Substitutions in a minibinder against very short patch repair endonuclease

The starting design was a helical minibinder of 89 residues, modelled against the bacterial very short patch repair endonuclease. Nothing here was measured in an experiment: all structures and binding effects are computational predictions.

Target sequence: MADKFCPEKRSQIMANIKGRNTAPERLVKSCLRRLKRKYRSNVQTLEGKPDILLVEQKKLIFVHGCFWHGHNGCQRATRPKTNREFWEKKITGNIERDKRCIRSLRQDGWSVLVVWQCQTKDINLLQKRLSRFIMR

Starting binder sequence: QKFSEKDKKEYLEEFEEKGKKNPLYALMAVGLQPLFRGFEDALEFILKALDFSKDDPKAFLEFYKVLKKFMSKKRLKIIEKLFGEEISQ

Predicted structure:
């Protein structure tokens, strides 16, 4: 059966859906509101399209899925058991791109925090991590 | 939720075996655990699997059949607006 989605239609559907808050992202935002910090979401104009900008502080937060961004030592980042070479190359490429992106942002004067998906499971620890970043 | 531990194991083994020849199935095997736990954990993974399905819609259709068994009507409707009309034809 021929694919009934053209590439442009698939891209538009993905864009419409990607504008939705994820659960880890919502938890980070909730903590920021409790810490009384103004923020903007979905920063499309900066390299890597950070998830959150802390207004007035020149600070950025990426909320990373543990599998997709290769969170080292995390059970949620376990590689697929089959087709290992393909997925190792894919995830390693993501890790290297993330490193270059964050380095570039920091060279432009941004402070950058990565919050991993698994780190949003304990809201008290998440809030401590965010508070420390905010006060730095 | 109608899935037993036996059902989960069977789906996992099927997708891992097919994943030996097709990286999309290998990805889908990793994604089955969030799918069985609920929609919020699975949705981001489902969207990434869609992005990889460009050249293999059949593999994604098999994953979609598992989604249909597991999700609430409301949540499945979101996915069906993306794929149901296009796929079910």
């Amino acid at each position: 059966m021929a694919d009934k989605f053209c590439p442009e239609k698939r891209s538009q559907i993905m864009a419409n859906i990607k504008g939705r808050n994820t659960a880890p992202e919502r938890l980070v935002k909730s903590c920021l509101r409790r810490l009384k910090r103004k923020y903007r979401s979905n920063v499309q104009t900066l390299e890597g399209k950070p998830d959150i900008l802390l207004v007035e502080q020149k600070k950025l937060i990426f909320v990373h899925g543990c599998f997709w961004h290769g969170h080292n030592g995390c059970q949620r980042a376990t590689r697929p058991k089959t087709n290992r070479e393909f997925w190792e190359k894919k995830i390693t490429g993501n890790i290297e791109r993330d490193k270059r992106c964050i380095r570039s942002l920091r060279q432009d004067g941004w402070s950058v925090l990565v919050v991993w998906q698994c780190q949003t499971k304990d809201i008290n620890l998440l809030q401590k991590r965010l508070s420390r970043f905010i006060m730095r | 939720q109608k899935f037993s531990e036996k059902d989960k194991k069977e789906y996992l083994e099927e997708f891992e075996e097919k994943g030996k020849k097709n990286p999309l199935y290998a990805l889908m095997a990793v994604g089955l655990q969030p799918l069985f736990r609920g929609f919020e954990d699975a949705l981001e993974f489902i969207l990434k699997a869609l992005d990889f399905s460009k050249d293999d819609p059949k593999a994604f259709l098999e994953f979609y059949k598992v989604l249909k068994k597991f999700m609430s009507k409301k949540r499945l409707k979101i996915i069906e607006k993306l794929f149901g009309e296009e796929i079910s034809q």

The binder's first helix lay along the target loop from K81 to N83. Its second helix set P23, L27 and V30 against a largely aromatic target patch made of F67, W68, P80, F86 and W87. The third helix reached from that patch to target M14 and I17, and the fifth met target K4, F5 and I13 near the amino terminus. This design served as the current lead until a mutant outperformed it.

The first mutant, A26Q, was predicted to impair binding severely. Binder A26, in helix 2, only grazed target P80, T82, N83 and W87, and with glutamine there the binder could not be placed reliably. An alanine with such close neighbours probably occupies a space too tight for a longer side chain.

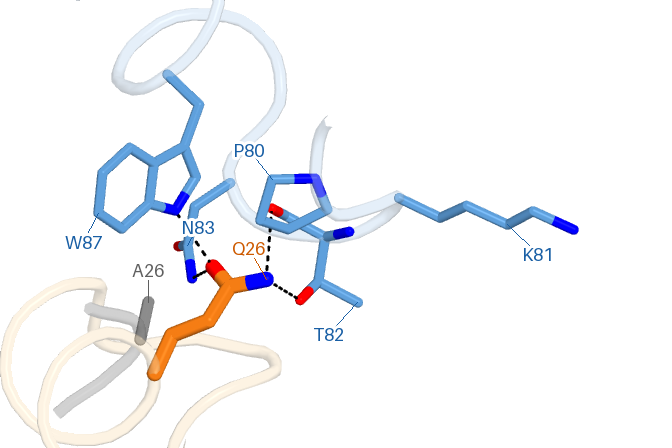
A26Q is shown with the old side chain in gray, the new one in orange, and target P80, K81, T82, N83 and W87 in blue. Here and below, any dashes link polar atoms that lie close in one sampled model; only those that persist from model to model count as bonds in the text.

Combining A26W with E44Y also made predicted binding far weaker. Tryptophan brought a large ring system to the confined position 26, while tyrosine replaced a helix 3 glutamate that had rested on target T22. No dependable complex emerged. Crowding at position 26 would fit the previous result, although the tyrosine may have contributed.

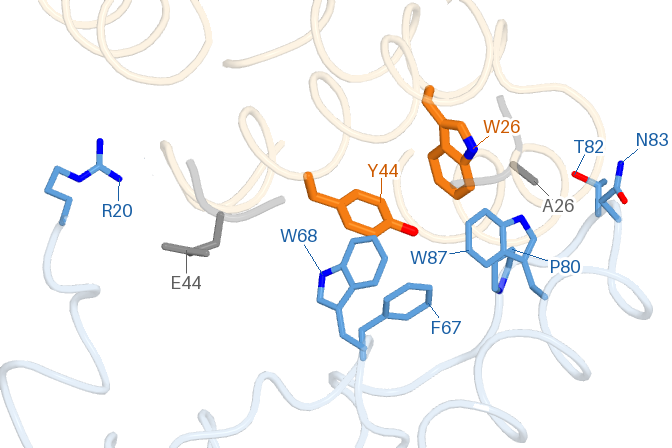
A26W and E44Y are overlaid on the earlier pose, with target R20, F67, W68, P80, T82, N83 and W87.

K20D, in helix 1, was predicted to be harmful. The lysine had leaned against target T82, and the aspartate kept that contact while adding a backbone hydrogen bond to target N83. These contacts did not explain the loss, and they show that an extra hydrogen bond need not make a better design.

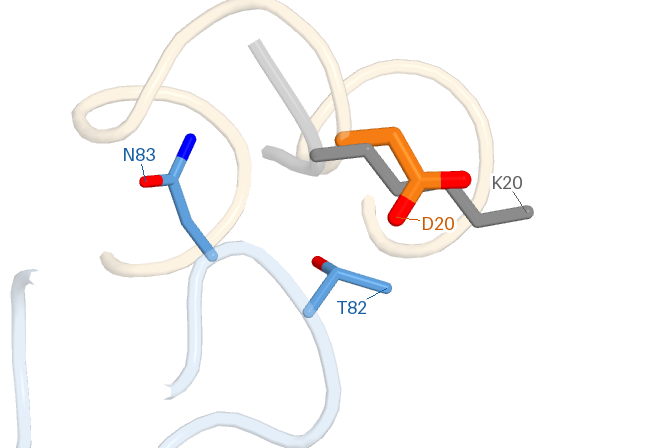
K20D is shown beside target T82 and N83, with the old binder laid onto the new pose.

Q33N, in helix 2, was predicted to improve binding. Neither the glutamine nor the shorter asparagine made a lasting contact with the target. Elsewhere, however, binder L50 gained a backbone hydrogen bond to target R10, binder F60 met target F5, and binder L82 met target R20. The benefit may therefore have been indirect, through a change in how the helices settled. This mutant became the current lead, and N33 was carried forward.

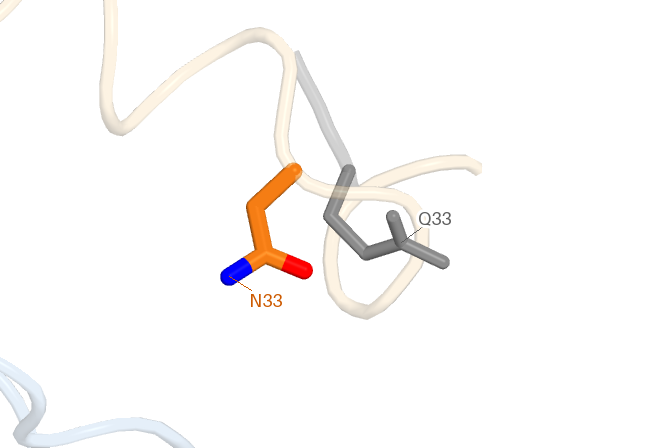
Q33N is shown in close-up, with no target residue near enough to be drawn.

With K2I and N22D together, predicted binding was much weaker than for the current lead. Both positions lay in binder loops: K2 had no persistent target contact, and N22 just brushed target N83. The mutant had no trustworthy placement. A new negative charge beside the target loop may have been unfavorable, but the two substitutions were not tested separately.

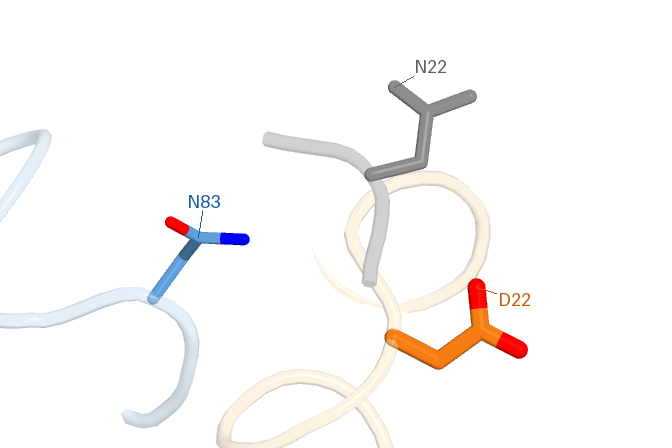
N22D is overlaid on the earlier pose next to target N83.

The pair F36Y and L50P was predicted to be very harmful. Binder F36, in helix 2, had lain against target R76. Binder L50, in helix 3, had nestled among target F5, R10 and M14, with a backbone hydrogen bond to R10. No reliable binding arrangement remained. Proline lacks the amide hydrogen that a helix needs, making it a plausible cause, though an effect of the tyrosine's hydroxyl could not be excluded.

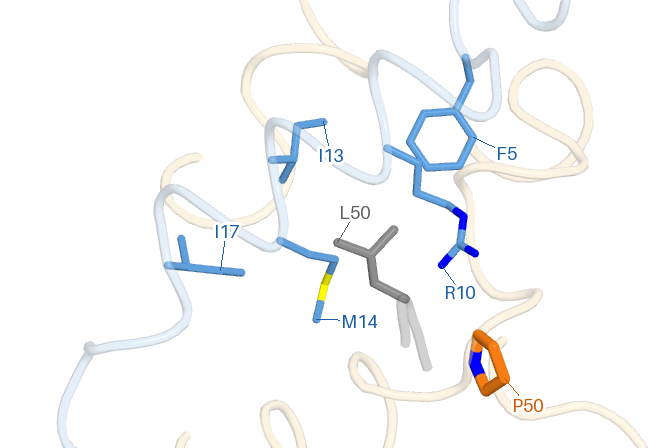
L50P is overlaid on the earlier pose among target F5, R10, I13, M14 and I17.

P23L with Q89K was predicted to impair binding greatly. Binder P23, early in helix 2, had fitted against target N83, F86 and W87 and formed a backbone hydrogen bond to W87. The binder's terminal Q89 had hydrogen bonded to target K4. The mutant's position was uncertain, and either substitution could be responsible. Proline's compact ring sits well on aromatic faces in a way leucine may not match, and a lysine at the terminus might repel target K4.

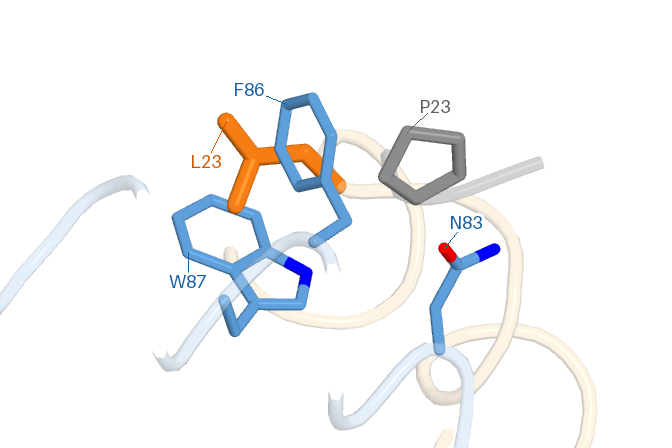
P23L is overlaid on the earlier pose with target N83, F86 and W87.

Predicted binding was far weaker for K54Y, in helix 3. The lysine had run alongside target R10, whereas the tyrosine mutant gave no convincing complex. Lysine's flexible hydrocarbon stem can lie against an arginine while its charge points away, and a rigid ring may have been unable to fit the same space.

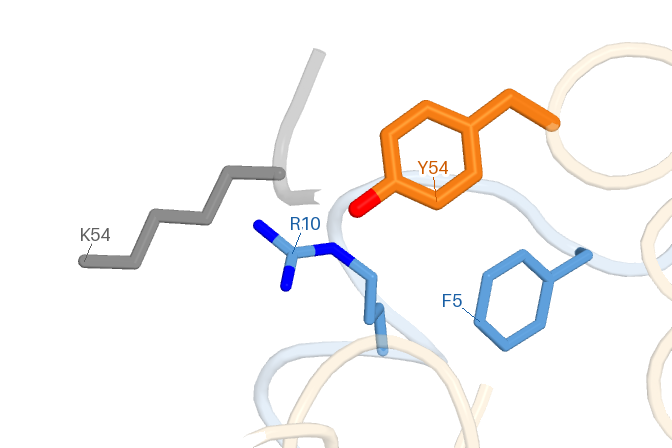
K54Y is overlaid on the earlier pose near target F5 and R10.

E44N and K48L, both in helix 3, were together predicted to be harmless, leaving binding about the same. In the current lead, E44 only skimmed target G65 and Q117, and asparagine made no lasting contact. Leucine at position 48 kept the lysine's contact with target W68 and added target F67, as suits a hydrophobic side chain beside aromatic rings. Binder L47 also gained target M14, while binder L82 traded target R20 for N16. The added packing brought no clear advantage, and the pair was not kept.

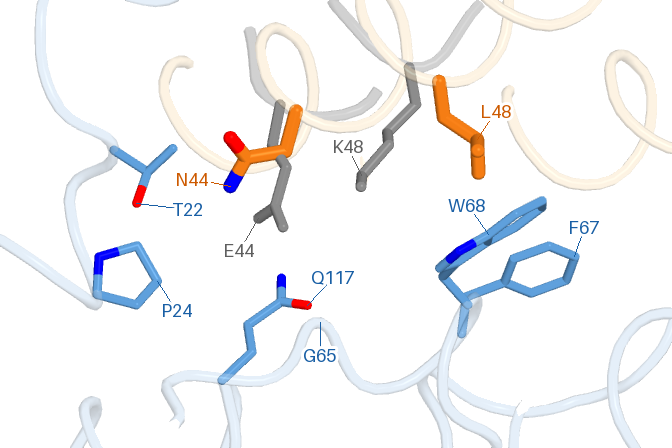
K48L and E44N are shown with target T22, P24, G65, F67, W68 and Q117.

A mutant carrying A26Q and D41N was predicted to be strongly harmful. Binder A26 still sat just within reach of target P80, T82, N83 and W87, and the binder's loop residue D41 formed salt bridges with target R76 and K121. The mutant could not be positioned with confidence. Asparagine removed the charge those bridges required, but A26Q alone had done similar damage to the starting design, so the cost of D41N remained unknown.

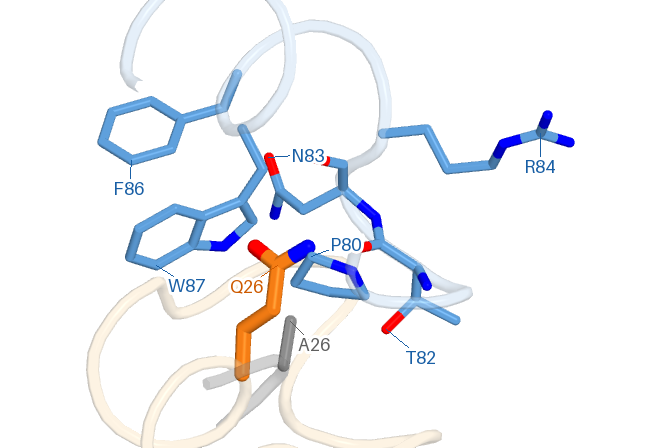
A26Q is overlaid on the earlier pose with target P80, T82, N83, R84, F86 and W87.

E16S together with L50D made predicted binding much weaker. Binder E16, in helix 1, had lain against target K81 and made a backbone hydrogen bond to target T82, while binder L50 had contacted target F5, R10 and M14. No credible complex was found. Serine may have been too short to cover K81, and aspartate put a charge beside phenylalanine and methionine, where shedding water would probably be costly.

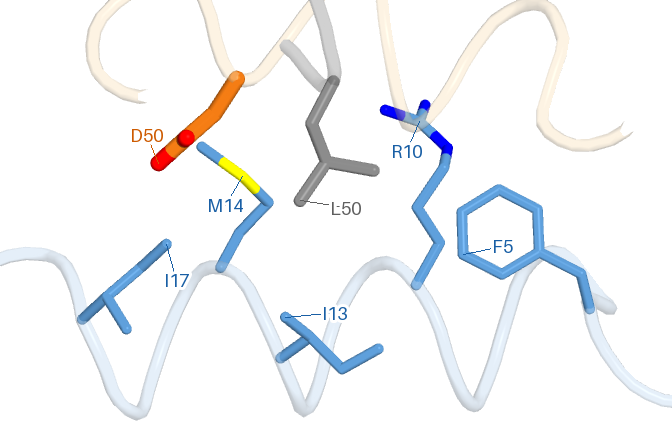
L50D is overlaid on the earlier pose among target F5, R10, I13, M14 and I17.

D51G and F60S were jointly predicted to impair binding by a wide margin. Binder D51, in helix 3, had touched target M14, and binder F60, in helix 4, had rested on target F5. The mutant lacked a well-defined placement. Glycine tends to loosen a helix and serine cannot replace an aromatic ring, so both substitutions may have weakened the surface facing the target's amino-terminal region.

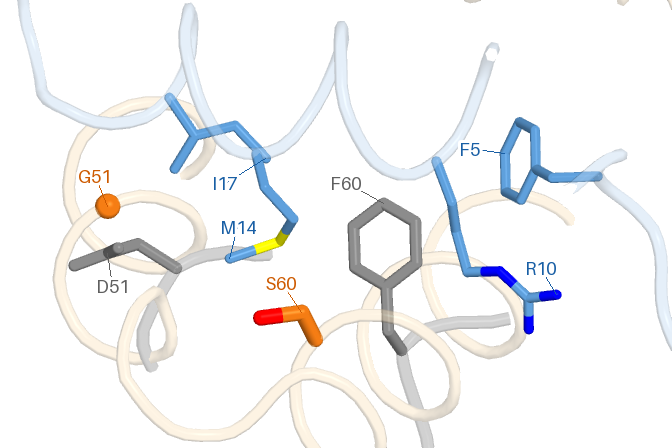
D51G and F60S are shown with target F5, R10, M14 and I17.

G19Y, in helix 1, was predicted to be highly harmful. The glycine had made a backbone hydrogen bond to target N83, and with tyrosine the binder had no dependable position. Having no side chain, glycine probably let the helix approach the target loop more closely than a bulky ring would allow.

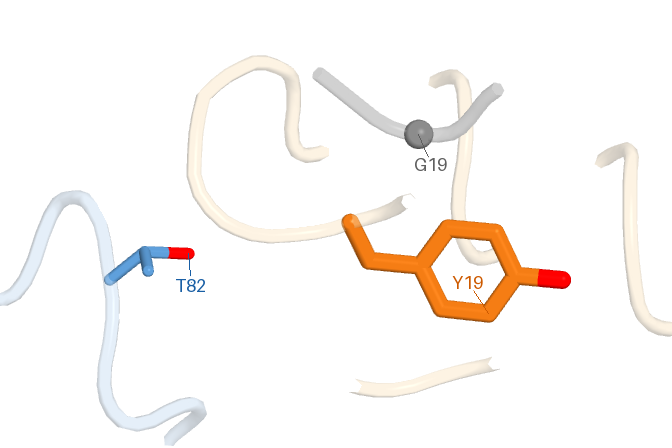
G19Y is shown beside target T82.

For L50F, predicted binding was weaker. Phenylalanine still contacted target F5 and R10, but lost the leucine's contact with target M14 and its backbone hydrogen bond to R10. Binder R37 also came close to the like-charged target R76. The loss was smaller than in the double mutants with proline or aspartate here, yet it suggested that side-chain shape mattered as well as hydrophobicity. The current lead kept its leucine.

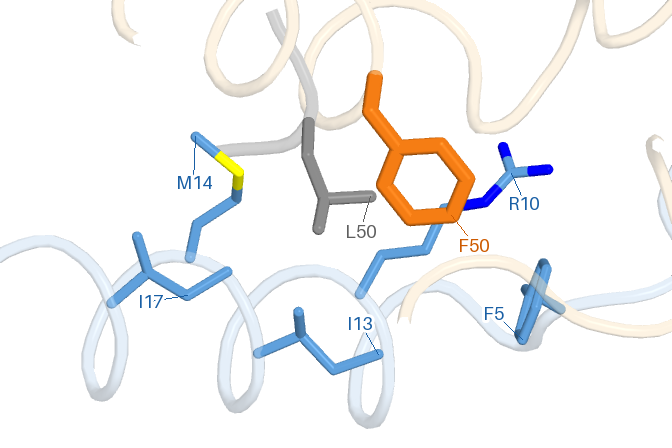
L50F is shown among target F5, R10, I13, M14 and I17.

D51W was predicted to impair binding sharply. The aspartate had sat against target M14, and the tryptophan mutant yielded no reliable complex. Although methionine often pairs well with aromatic rings, there may have been too little room here. The earlier mutant containing D51G had also fared badly, so the loss of the aspartate itself was another possible cause.

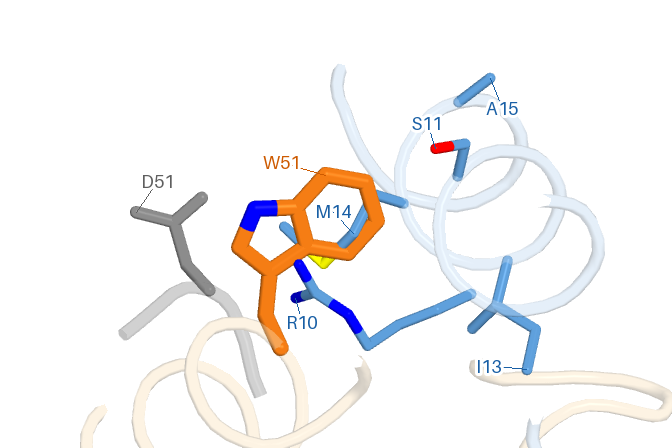
D51W is overlaid on the earlier pose with target R10, S11, I13, M14 and A15.

P34K with D56N was predicted to be helpful. Binder P34, in helix 2, had no persistent target contact, whereas lysine reached out to hydrogen bond with the backbone of target R76. A lysine can donate such a bond to a backbone carbonyl even when that residue's side chain is positive. The binder's loop position 56 made no lasting contact before or after.

The binder also shifted on the target. Its L27 gained target W68 and its F39 gained target Q75. Binder E40 left target A23 and its salt bridge with target R26, and took over from binder D41 as the salt-bridge partner of target R76. The new direct bond made K34 the likelier contributor, though this pair alone could not establish that. Both substitutions joined N33 in the current lead.

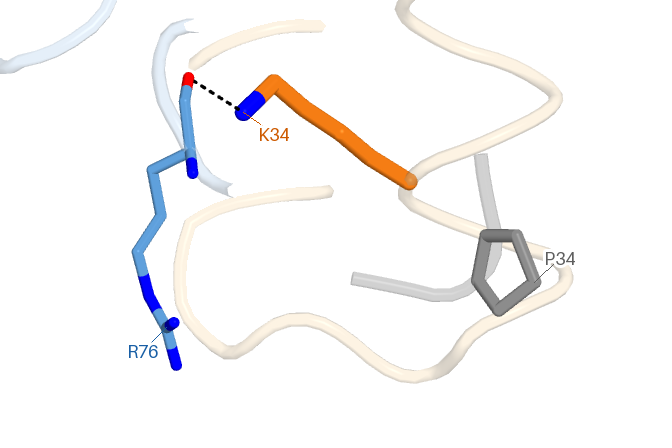
P34K is shown with target R76, with the old binder laid onto the new pose.

E16K left predicted binding far weaker than that of the current lead. The glutamate had lain along target K81, formed a salt bridge with it, and made a backbone hydrogen bond to target T82. With lysine, no trustworthy arrangement was found. Reversing the charge probably turned attraction to K81 into repulsion, and the earlier mutant containing E16S was also consistent with a need for the acid.

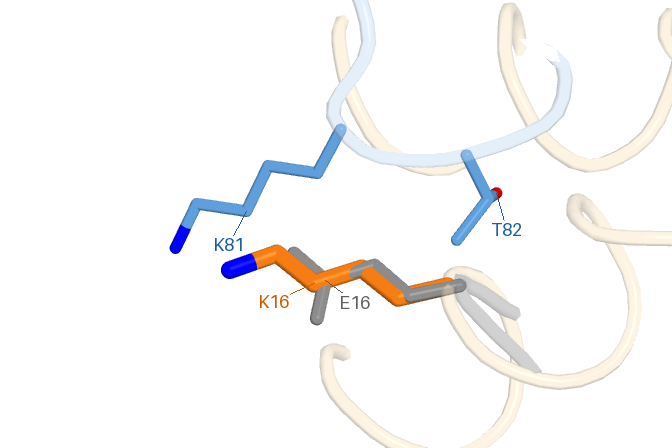
E16K is overlaid on the earlier pose beside target K81 and T82.

K34S was predicted to be very harmful. Serine lost the hydrogen bond to the backbone of target R76, and the binder shifted. Binder F39 left target Q75, binder E40 lost its salt bridge to target R76, and binder K20 lost a backbone hydrogen bond to target N83. A salt bridge from binder D41 to target K121 and a contact from binder F52 to target W87 did not compensate. Since N56 was still present, this mutant isolated the value of K34, whose reach and charge probably supported an arrangement that neither serine nor proline could. The lysine was retained.

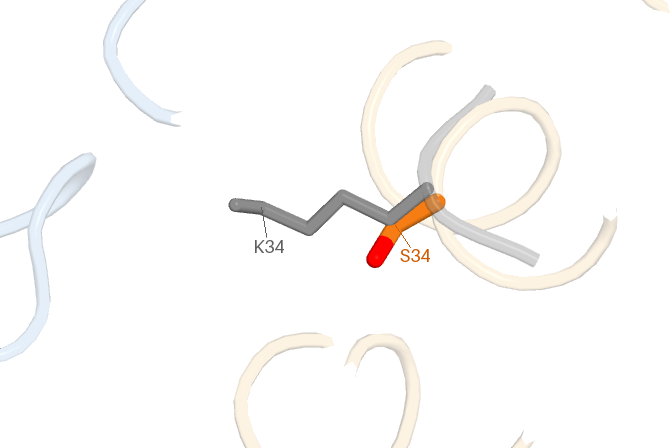
K34S is shown with the old binder laid onto the new pose and no target residue near enough to be drawn.

The best design overall carried Q33N, P34K and D56N. Its predicted binding was far stronger than that of the starting design, and its interface was modelled with confidence.

Final binder sequence: QKFSEKDKKEYLEEFEEKGKKNPLYALMAVGLNKLFRGFEDALEFILKALDFSKDNPKAFLEFYKVLKKFMSKKRLKIIEKLFGEEISQ

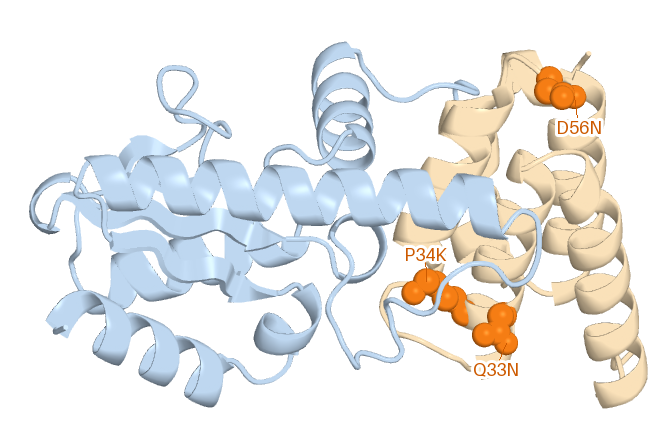
The whole final complex is shown with the target in pale blue, the binder in pale orange, and the side chains that differ from the start as orange spheres.

Against this target, the predictions favor a close fit to the stretch from P80 to W87. On the binder, that means an acid at position 16 for target K81, glycine at 19 and a small residue at 26, with lysine preferred to aspartate at 20. Binder P23, L27, V30, F45 and F52 supply nonpolar surface for the aromatic patch around target F67, W68 and W87. Nearby, the predictions favor asparagine over glutamine at binder position 33 and a lysine at 34 that reaches the backbone of target R76, in an arrangement where binder F39 meets target Q75 and binder E40 pairs with target R76 and K121.

At the target's amino-terminal region, the favored design sets binder L47, K48 and D51 against target I17, binder K81 and L82 against target F5, and binder E85 opposite target K4. The predictions also favor keeping binder L50 and K54, although their contacts belonged to an earlier pose. They disfavor bulk at binder positions 19, 26 and 51, aromatic replacements at 50 and 54, a positive charge at 16 and a short side chain at 34. Proline or glycine substitutions in helix 3 also look risky, though those were seen only alongside other changes.